# Fitting a nanobody to the surface of an acylphosphatase

The surface covered by this nanobody lay on an acylphosphatase from Eubacteriales. It comprised a short glycine-rich loop, the exposed face of the helix that followed, and a second loop carrying an arginine beside a phenylalanine.

Target sequence: MNRYFIKVYGRVQGVGFRFNTEYLADHFSLTGWVKNCDDGTVEIEAQGQEDDIEAFKIKIQQGNRFIKVKDVYLKKIDVLYEEKSFRIIY

Starting nanobody (VHH) sequence: EVQLVESGGGLVQPGRSLTLSCAASGFTVSDSFMGWYRQAPGKQRELVAAIFDEVIHYADSVKGRFTISRDNAKNSIYLQMNSLRPEDTALYYCARHSEGNSDEIDVWGQGTQVTVSS

Backbone model:
């Protein structure tokens, strides 16, 4: 079990990116959160099995017809015990 | 002219099911960020479900009971509501989210009433 902080750059606010992130996190059985930041980026913390996190990272970078990811910053961080869901933070 | 027309509301007993429909005109739903909202008496309007591209989102209060879907041939979205509860009583709106800001709604329907009561 690993946890990552992920900062996402691009056309990622106001385009449903947080909903897409939640959708993908639930698909890969990840816990954590996603939020919009004042600098126009989106921040994510995602926790789960390494293979699932790796697939998640690939999928969020692909985007869709509305979402255009230009760059990501990733950092491995300490796991949180007893986290049970993935949530959008507003 | 852009319009959204909801139908399918009604009075149902608790535990029963109901399907809402929303027919769109003047734009293509498959190219749009669409949602269902509801407003109970004395409460704020809240997002129930959203669909855009292949992504689906549900409010926690309806997850597992409600299903949003899209029929591109009929240019429509639907809300299948199962295991209805009295707290689901509300006016239900179909909505299109703004392309410039998906947190804003640029088209509202007139609404269809759902009442869950014995």
């Amino acid at each position: 079990m690993n946890r990552y902080f992920i900062k996402v750059y691009g056309r990622v606010q106001g385009v449903g990116f947080r909903f897409n992130t939640e959708y993908l996190a639930d698909h890969f059985s990840l816990t954590g959160w996603v939020k919009n930041c004042d600098d126009g980026t989106v921040e994510i913390e995602a926790q789960g099995q390494e293979d699932d996190i790796e697939a998640f990272k690939i999928k969020i970078q692909q985007g869709n017809r509305f979402i255009k990811v230009k760059d990501v910053y990733l950092k491995k961080i300490d796991v949180l015990y007893e986290e049970k869901s993935f949530r959008i933070i507003y | 002219e852009v319009q959204l027309v909801e139908s399918g509301g009604g009075l149902v007993q608790p535990g029963r099911s109901l399907t809402l429909s929303c027919a769109a005109s003047g734009f293509t739903v498959s190219d749009s960020f669409m949602g269902w909202y509801r407003q109970a008496p004395g409460k704020q309007r809240e997002l129930v479900a959203a669909i855009f591209d292949e992504v689906i989102h549900y409010a926690d209060s309806v997850k597992g009971r409600f299903t949003i879907s899209r029929d591109n041939a009929k240019n429509s979205i639907y809300l299948q509501m199962n295991s209805l509860r009295p707290e689901d009583t509300a006016l239900y709106y179909c909505a299109r989210h703004s392309e410039g800001n998906s947190d804003e709604i640029d088209v509202w329907g007139q609404g269809t009433q759902v009442t869950v009561s014995s």

Residues are numbered sequentially along each chain, without an antibody numbering scheme. Every structure, gain, loss and unchanged result described here was a computed estimate, with nothing measured.

On the target, the glycine-rich loop ran from Gly14 to Gly16, the helix presented Arg18, Phe19, Asn20, Glu22 and Tyr23, and the second loop held Arg65 and Phe66. Of the nanobody's three binding loops, CDR1 initially reached target Arg65, Gly16 and Phe19, CDR2 lay mainly along the helix, and CDR3 met the glycine-rich loop and target Arg18. A script chose the replacements, and each variant was made from and compared with the best design so far, called the template.

## The arginine loop and the helix face

Ser30→Trp changed a CDR1 residue that had no lasting contact with the target. The replacement was computed to be neutral, and the starting design remained the template. The tryptophan only grazed target Arg65, so its large ring probably buried little additional surface.

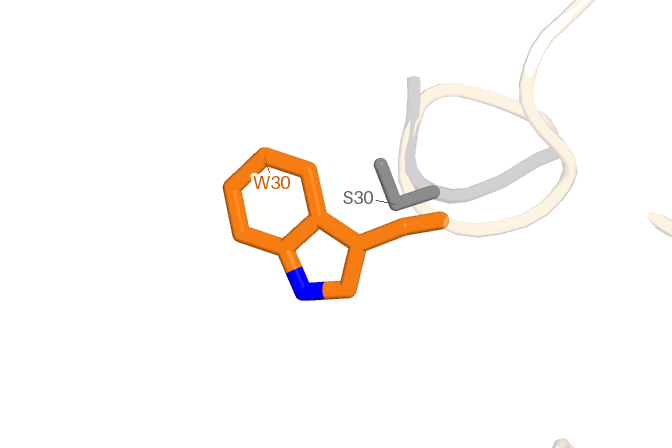
Ser30→Trp, with the old side chain gray and the new one orange; target residues, blue in close-ups, are too distant to appear here. Throughout, dashed lines are the polar contacts of just the one model drawn; a bond that most other predictions lack is treated as absent in the text.

In Asp31→Tyr/Ser102→Leu, the aspartate had formed a salt bridge with target Arg65, and the serine had hydrogen-bonded to the backbone of target Gly14, Val15 and Gly16. Predicted binding was about the same, and the pair was not kept. Binder Tyr31 made a backbone hydrogen bond with target Arg65, while Leu102 kept the main-chain bond to target Gly14 and rested against Val15 and Phe66. New nonpolar contact may have offset the lost polar interactions.

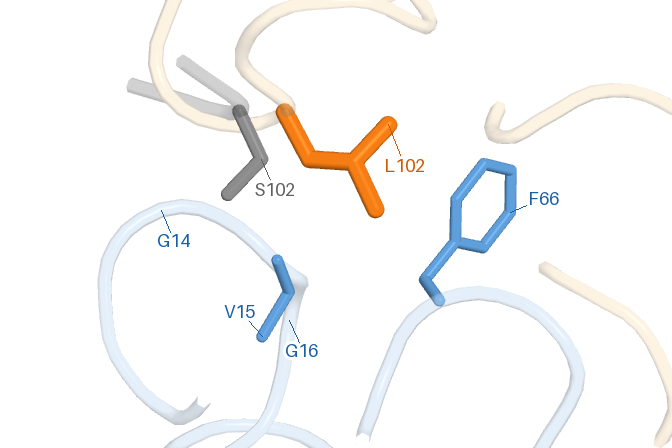
Ser102→Leu beside target Gly14, Val15, Gly16 and Phe66.

Ser30→Asn/Val55→Gln altered the unengaged serine and a CDR2 valine that lay against target Phe19, Asn20 and Tyr23. This variant was a poorer predicted binder and was dropped. It could not be placed reliably on the target. A longer, polar side chain may have suited the aromatic helix face badly, although neither replacement was tested alone.

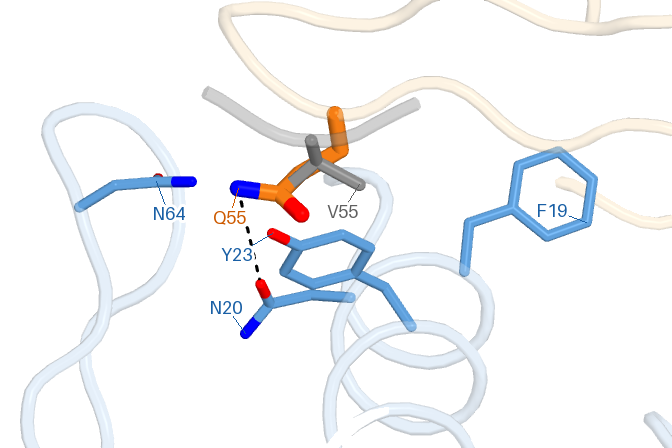
Val55→Gln with target Phe19, Asn20, Tyr23 and Asn64.

## CDR3 at the start of the helix

Ser102→Asp/Asp103→Glu replaced the serine bonded to the target's glycine-rich loop and the aspartate paired with target Arg18. The result was a better predicted binder, and it became the template.

Binder Asp102 hydrogen-bonded to the backbone of target Gly14 and Gly16 and added a salt bridge to Arg18. Binder Glu103 retained the bridge to that arginine and also lay along it, while binder Asn101 gained a main-chain bond to target Gly14. Backbone NH groups at the start of a helix, with an arginine nearby, make a natural site for an anion. That chemistry could explain the gain, but the two replacements were not separated.

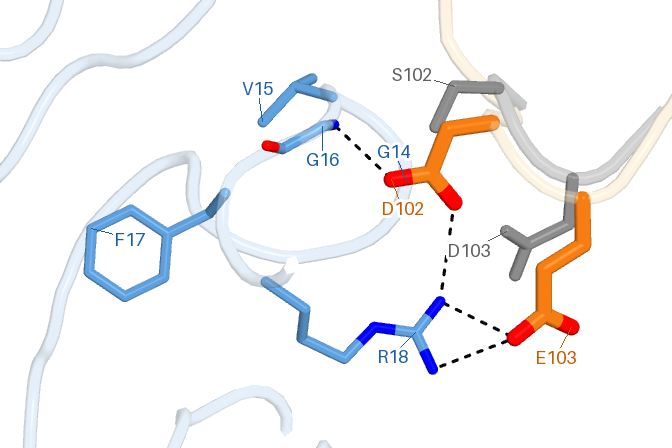
Ser102→Asp/Asp103→Glu beside the target stretch from Gly14 to Arg18.

## The edges of the interface

Ser30→Trp/Ile56→Leu/His97→Phe involved all three binding loops. In the template, the serine brushed target Arg65, the isoleucine rested on target Tyr23, and the histidine had no stable partner on the target. Together the replacements were computed to be favorable, and all were carried forward.

Binder Trp30 now lay against target Arg65 and made a backbone hydrogen bond with it, whereas Leu56 and Phe97 stayed largely clear of the target. Binder Phe33 exchanged target Gly16 and Phe19 for Val15 and Phe66, framework Leu47 left target Phe19, and binder Asp102 gained a bond to the backbone of target Val15. Because the tryptophan alone had been neutral earlier, the benefit may have come from the other replacements or from the combined change in fit.

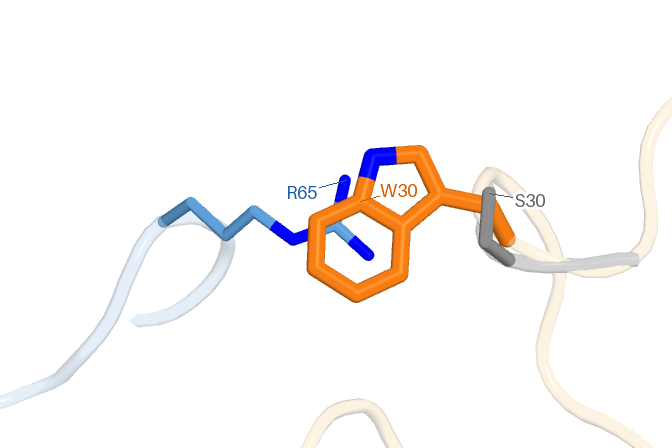
Ser30→Trp beside target Arg65, with the old binder superimposed on the new pose.

Asn101→Ser shortened a CDR3 residue that by then only skimmed target Gly14. By the model, this variant was more likely to bind, and it became the template. The serine touched the same glycine just as lightly, so the contacts did not explain the gain. An effect on the shape of CDR3 was one possibility.

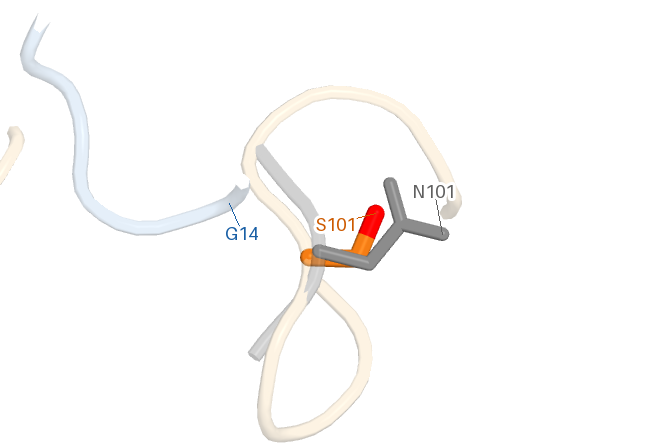
Asn101→Ser next to target Gly14.

Trp30→Lys removed the ring that lay against target Arg65. It was expected neither to help nor to hurt, and the template kept its tryptophan. The lysine preserved the backbone hydrogen bond without the packing, and binder Lys63 gained a salt bridge to target Asp26. The ring therefore seemed dispensable.

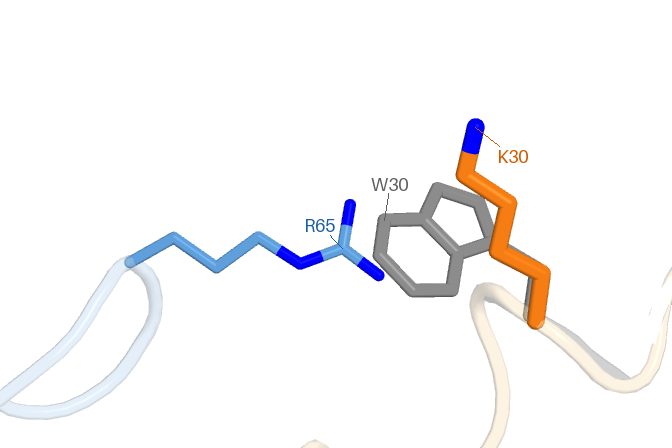
Trp30→Lys next to target Arg65.

## The contacts around the two arginines

Asp53→Tyr/Gly100→Gln/Glu103→Tyr affected both sides of the site. The aspartate had touched target Phe66 and formed a salt bridge with Arg65, the glycine had grazed target Gly14, and the glutamate had paired with target Arg18 while contacting Tyr90. The combination was computed to be strongly unfavorable and was discarded. No dependable pose emerged. Losing an acidic partner for each arginine was a plausible cause, as was losing the glycine's flexibility.

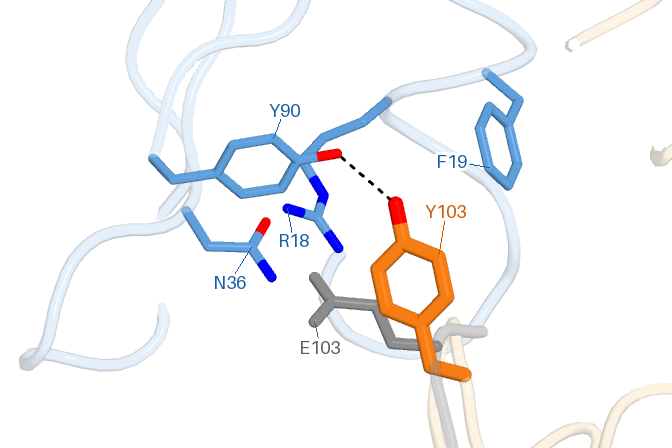
Glu103→Tyr with target Arg18, Phe19, Asn36 and Tyr90.

Ser101→His put a ring where the serine had made only glancing contact with target Gly14. This was a far poorer predicted binder, so the serine stayed. The histidine actually formed a main-chain hydrogen bond with that glycine, leaving the loss unexplained by contacts. Since serine had also outperformed asparagine, this part of CDR3 may have preferred a small side chain.

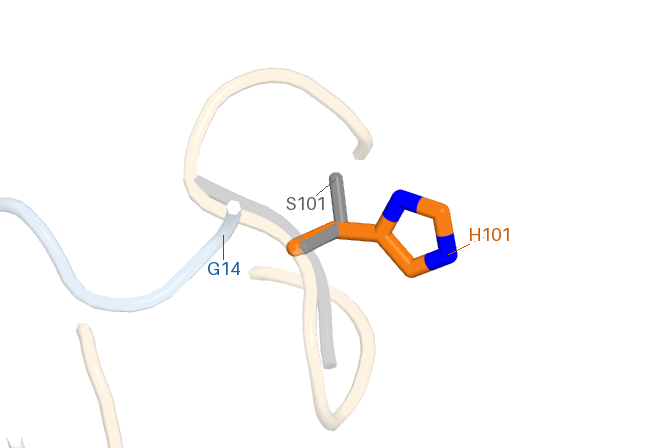
Ser101→His next to target Gly14.

Val55→Asn/Asp102→Asn introduced two amides. The valine had rested on target Phe19 and Asn20, and the aspartate had engaged target Arg18 and the backbone of Val15 and Gly16. The pair was expected to hurt greatly and was not adopted. The model found no trustworthy placement. Asparagine resembles aspartate in shape but cannot form a salt bridge, so lost charge may have mattered, along with added polarity against the helix.

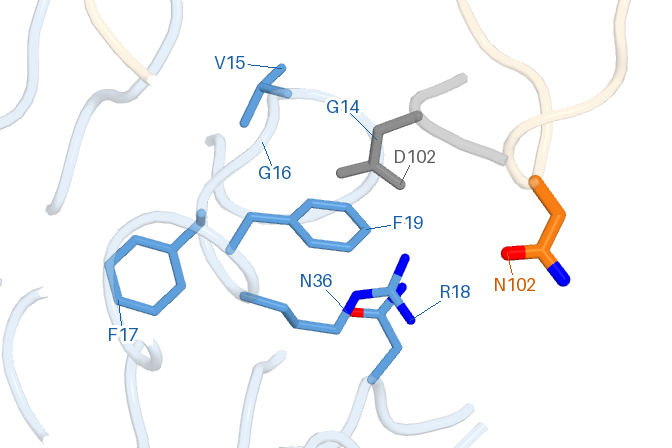
Asp102→Asn, overlaid on the earlier design's pose, with target Gly14 through Phe19 and Asn36.

Phe33→Met/Asp53→Glu exchanged the ring touching target Val15 and Phe66 and lengthened the acid paired with target Arg65. By the model, the variant was much less likely to bind, and the template stood. The nanobody shifted: its Met33 met target Phe19, its Glu53 merely brushed target Asn64, and its Trp30 lost hold of target Arg65. Conserving the charge did not preserve the salt bridge, perhaps because reach mattered or because the missing ring changed the fit.

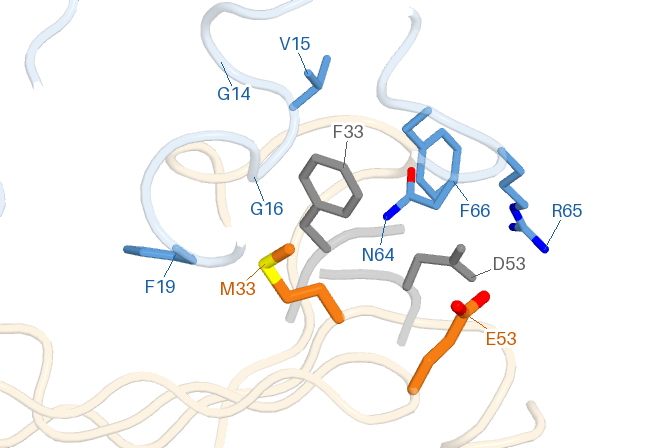
Phe33→Met/Asp53→Glu among target residues including Val15, Phe19, Asn64, Arg65 and Phe66.

In Phe52→Gln/Asp102→Leu/Glu103→Ile, the phenylalanine had covered target Gly16 and Phe19, and both acids had paired with target Arg18. A far poorer predicted binder resulted and was set aside. Its position on the target was uncertain. The replacements probably mismatched the surface twice over, offering an amide to a nonpolar patch and hydrocarbon to a charged one.

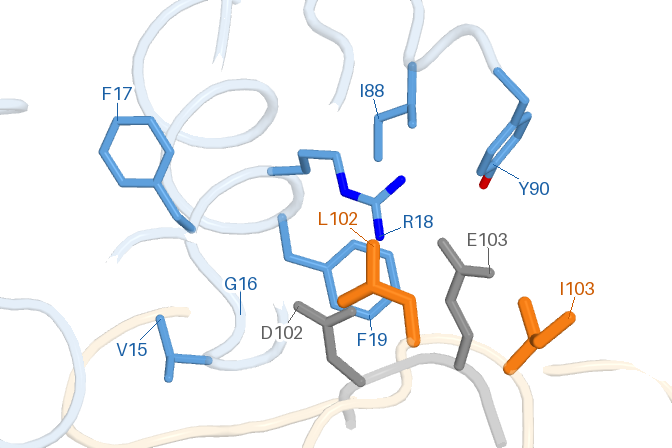
Asp102→Leu/Glu103→Ile with target Val15 through Phe19, Ile88 and Tyr90.

Trp30→Met/Val55→Ile/Glu103→Arg changed residues that had contacted, respectively, target Arg65, target Phe19 and Asn20, and target Arg18 and Tyr90. The computed effect was highly unfavorable, and none was retained. Binder Met30 kept the backbone bond but not the packing, and Ile55 kept the valine's partners. Binder Arg103 still touched target Tyr90 but had no salt bridge to Arg18. Reversing the charge beside that arginine was the likeliest cause, although it was not isolated.

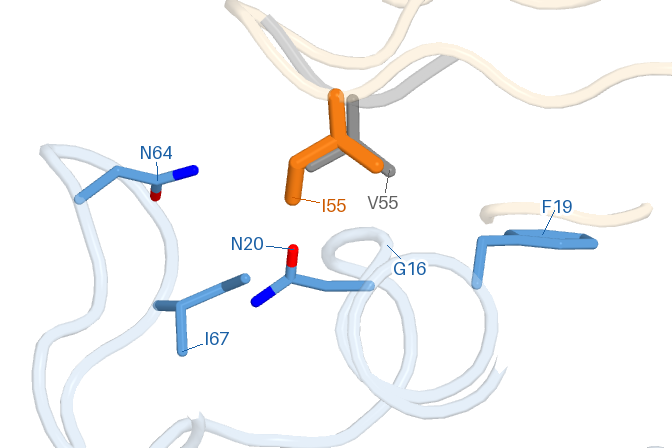
Val55→Ile with target Gly16, Phe19, Asn20, Asn64 and Ile67.

Phe33→Gln/Asp53→Leu/Gly100→Gln replaced the ring against target Val15 and Phe66, the acid beside target Arg65, and the glycine near target Gly14. These changes were expected to hurt severely, leaving the template as it was. No reliable complex was obtained. Weaker nonpolar packing, a missing salt bridge and a stiffer CDR3 could each have contributed.

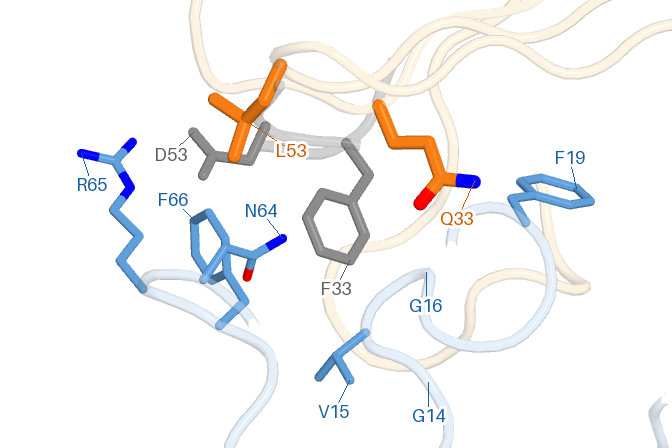
Phe33→Gln/Asp53→Leu among target residues including Val15, Phe19, Arg65 and Phe66.

Trp30→Ser/Asp102→Ser/Glu103→Asp restored three starting residues, replacing the tryptophan on target Arg65 and the acids paired with target Arg18. The model made this variant far less likely to bind, and it was not kept. In a shifted pose, binder Ser30 lost steady contact, Ser102 bonded to the glycine-rich loop without a salt bridge, and Asp103 scarcely reached target Gly14 and Arg18. Binder Asp31 also lost its bridge to target Arg65. A looser hold on both arginines probably accounted for the decline.

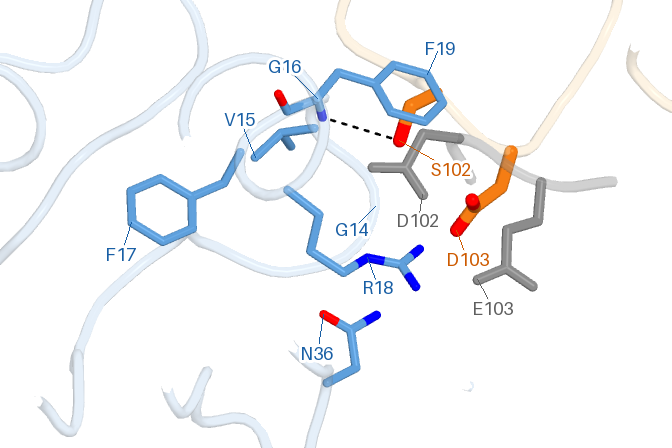
Asp102→Ser/Glu103→Asp with target Gly14 through Phe19 and Asn36.

## The two target loops

Asp53→Trp changed only the CDR2 aspartate that touched target Phe66 and formed a salt bridge with Arg65. It was computed to be strongly unfavorable, so the aspartate remained. The tryptophan lay against target Asn64, Arg65 and Phe66 but offered no negative charge. Binder Trp30 and Asp102 also lost backbone hydrogen bonds with target Arg65 and Val15, respectively. Broader contact apparently could not compensate for these polar interactions.

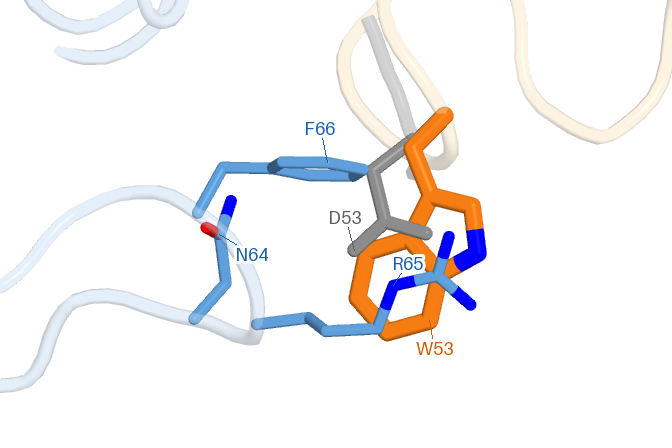
Asp53→Trp beside target Asn64, Arg65 and Phe66.

Trp30→Phe placed a smaller ring where the tryptophan had leaned on target Arg65. The variant was about as likely to bind, by the model, and the template was unchanged. Phenylalanine reproduced both the packing and the backbone hydrogen bond, again suggesting a tolerant position.

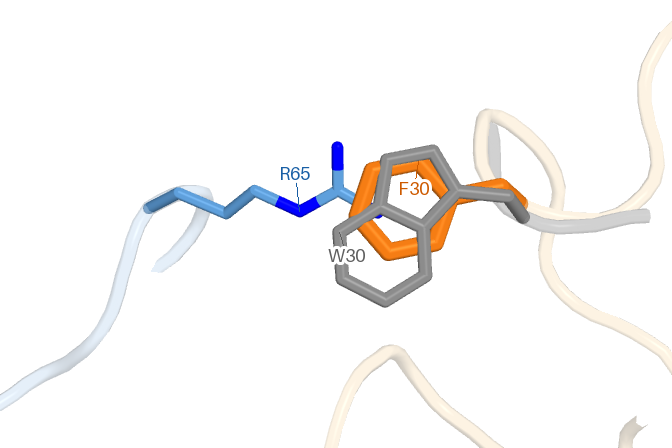
Trp30→Phe next to target Arg65.

Trp30→Gln/Asp102→Pro replaced that same tryptophan and the aspartate that engaged the target's glycine-rich loop and Arg18. This was a much poorer predicted binder and was discarded. It yielded no convincing pose. Proline lacks a charge and a backbone NH, and it restricts loop shape, making it the more likely cause given the tolerance seen at binder position 30.

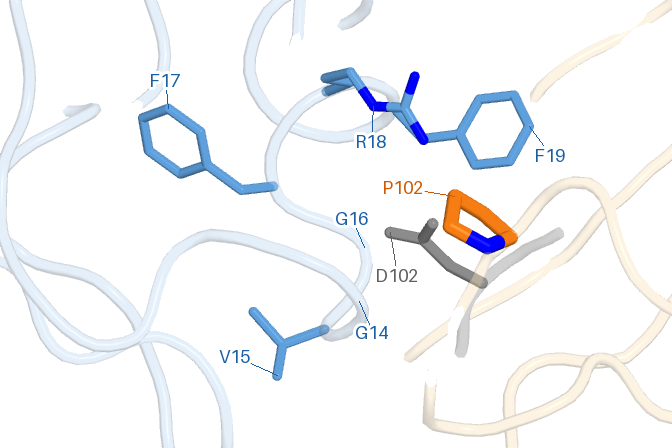
Asp102→Pro beside the target stretch from Gly14 to Phe19.

## The whole interface

The best design was the template that emerged from Asn101→Ser. It carried Ser30→Trp/Ile56→Leu/His97→Phe/Asn101→Ser/Ser102→Asp/Asp103→Glu and was a far better predicted binder than the starting nanobody, with a confidently modelled interface.

Final sequence: EVQLVESGGGLVQPGRSLTLSCAASGFTVWDSFMGWYRQAPGKQRELVAAIFDEVLHYADSVKGRFTISRDNAKNSIYLQMNSLRPEDTALYYCARFSEGSDEEIDVWGQGTQVTVSS

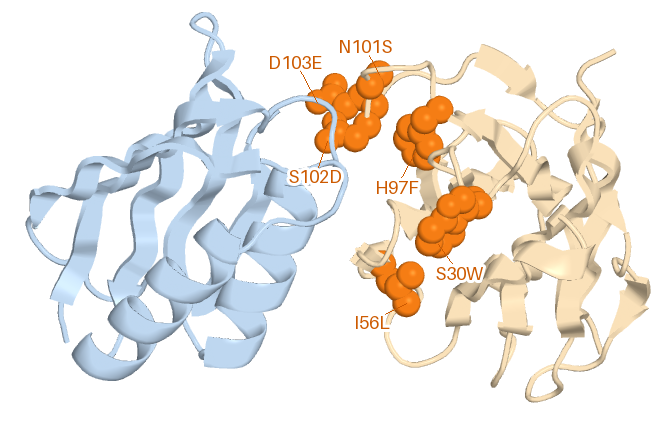
The final complex, with the target pale blue, the binder pale orange and the side chains that differ from the start shown as orange spheres.

Above all, the predictions favored acidic side chains facing the target's two arginines. Binder Asp102 joined the glycine-rich backbone to target Arg18, with binder Glu103 alongside. Binder Asp31 and Asp53 paired with target Arg65, which also lay near the like charge of framework Arg70. The evidence for an individual acid was clearest at binder position 53, while Asp31 had been replaced in an early pair without net predicted cost.

Between the arginines, the favored designs kept nonpolar contacts: binder Phe33 on target Val15 and Phe66, binder Phe52 on target Gly16 and Phe19, and binder Val55 on target Phe19 and Asn20. These positions were varied only in combinations, so their separate contributions remained uncertain. Binder His57, never varied, touched target Phe19 and hydrogen-bonded to Glu22. At the edges, binder position 101 did best with a small serine, and position 30 accepted tryptophan, phenylalanine or lysine.

The predictions argued against a bulky ring at binder position 53 or 101, and against combinations that removed the negative charge at 102 or 103 or placed polar amides at 33, 52 or 55.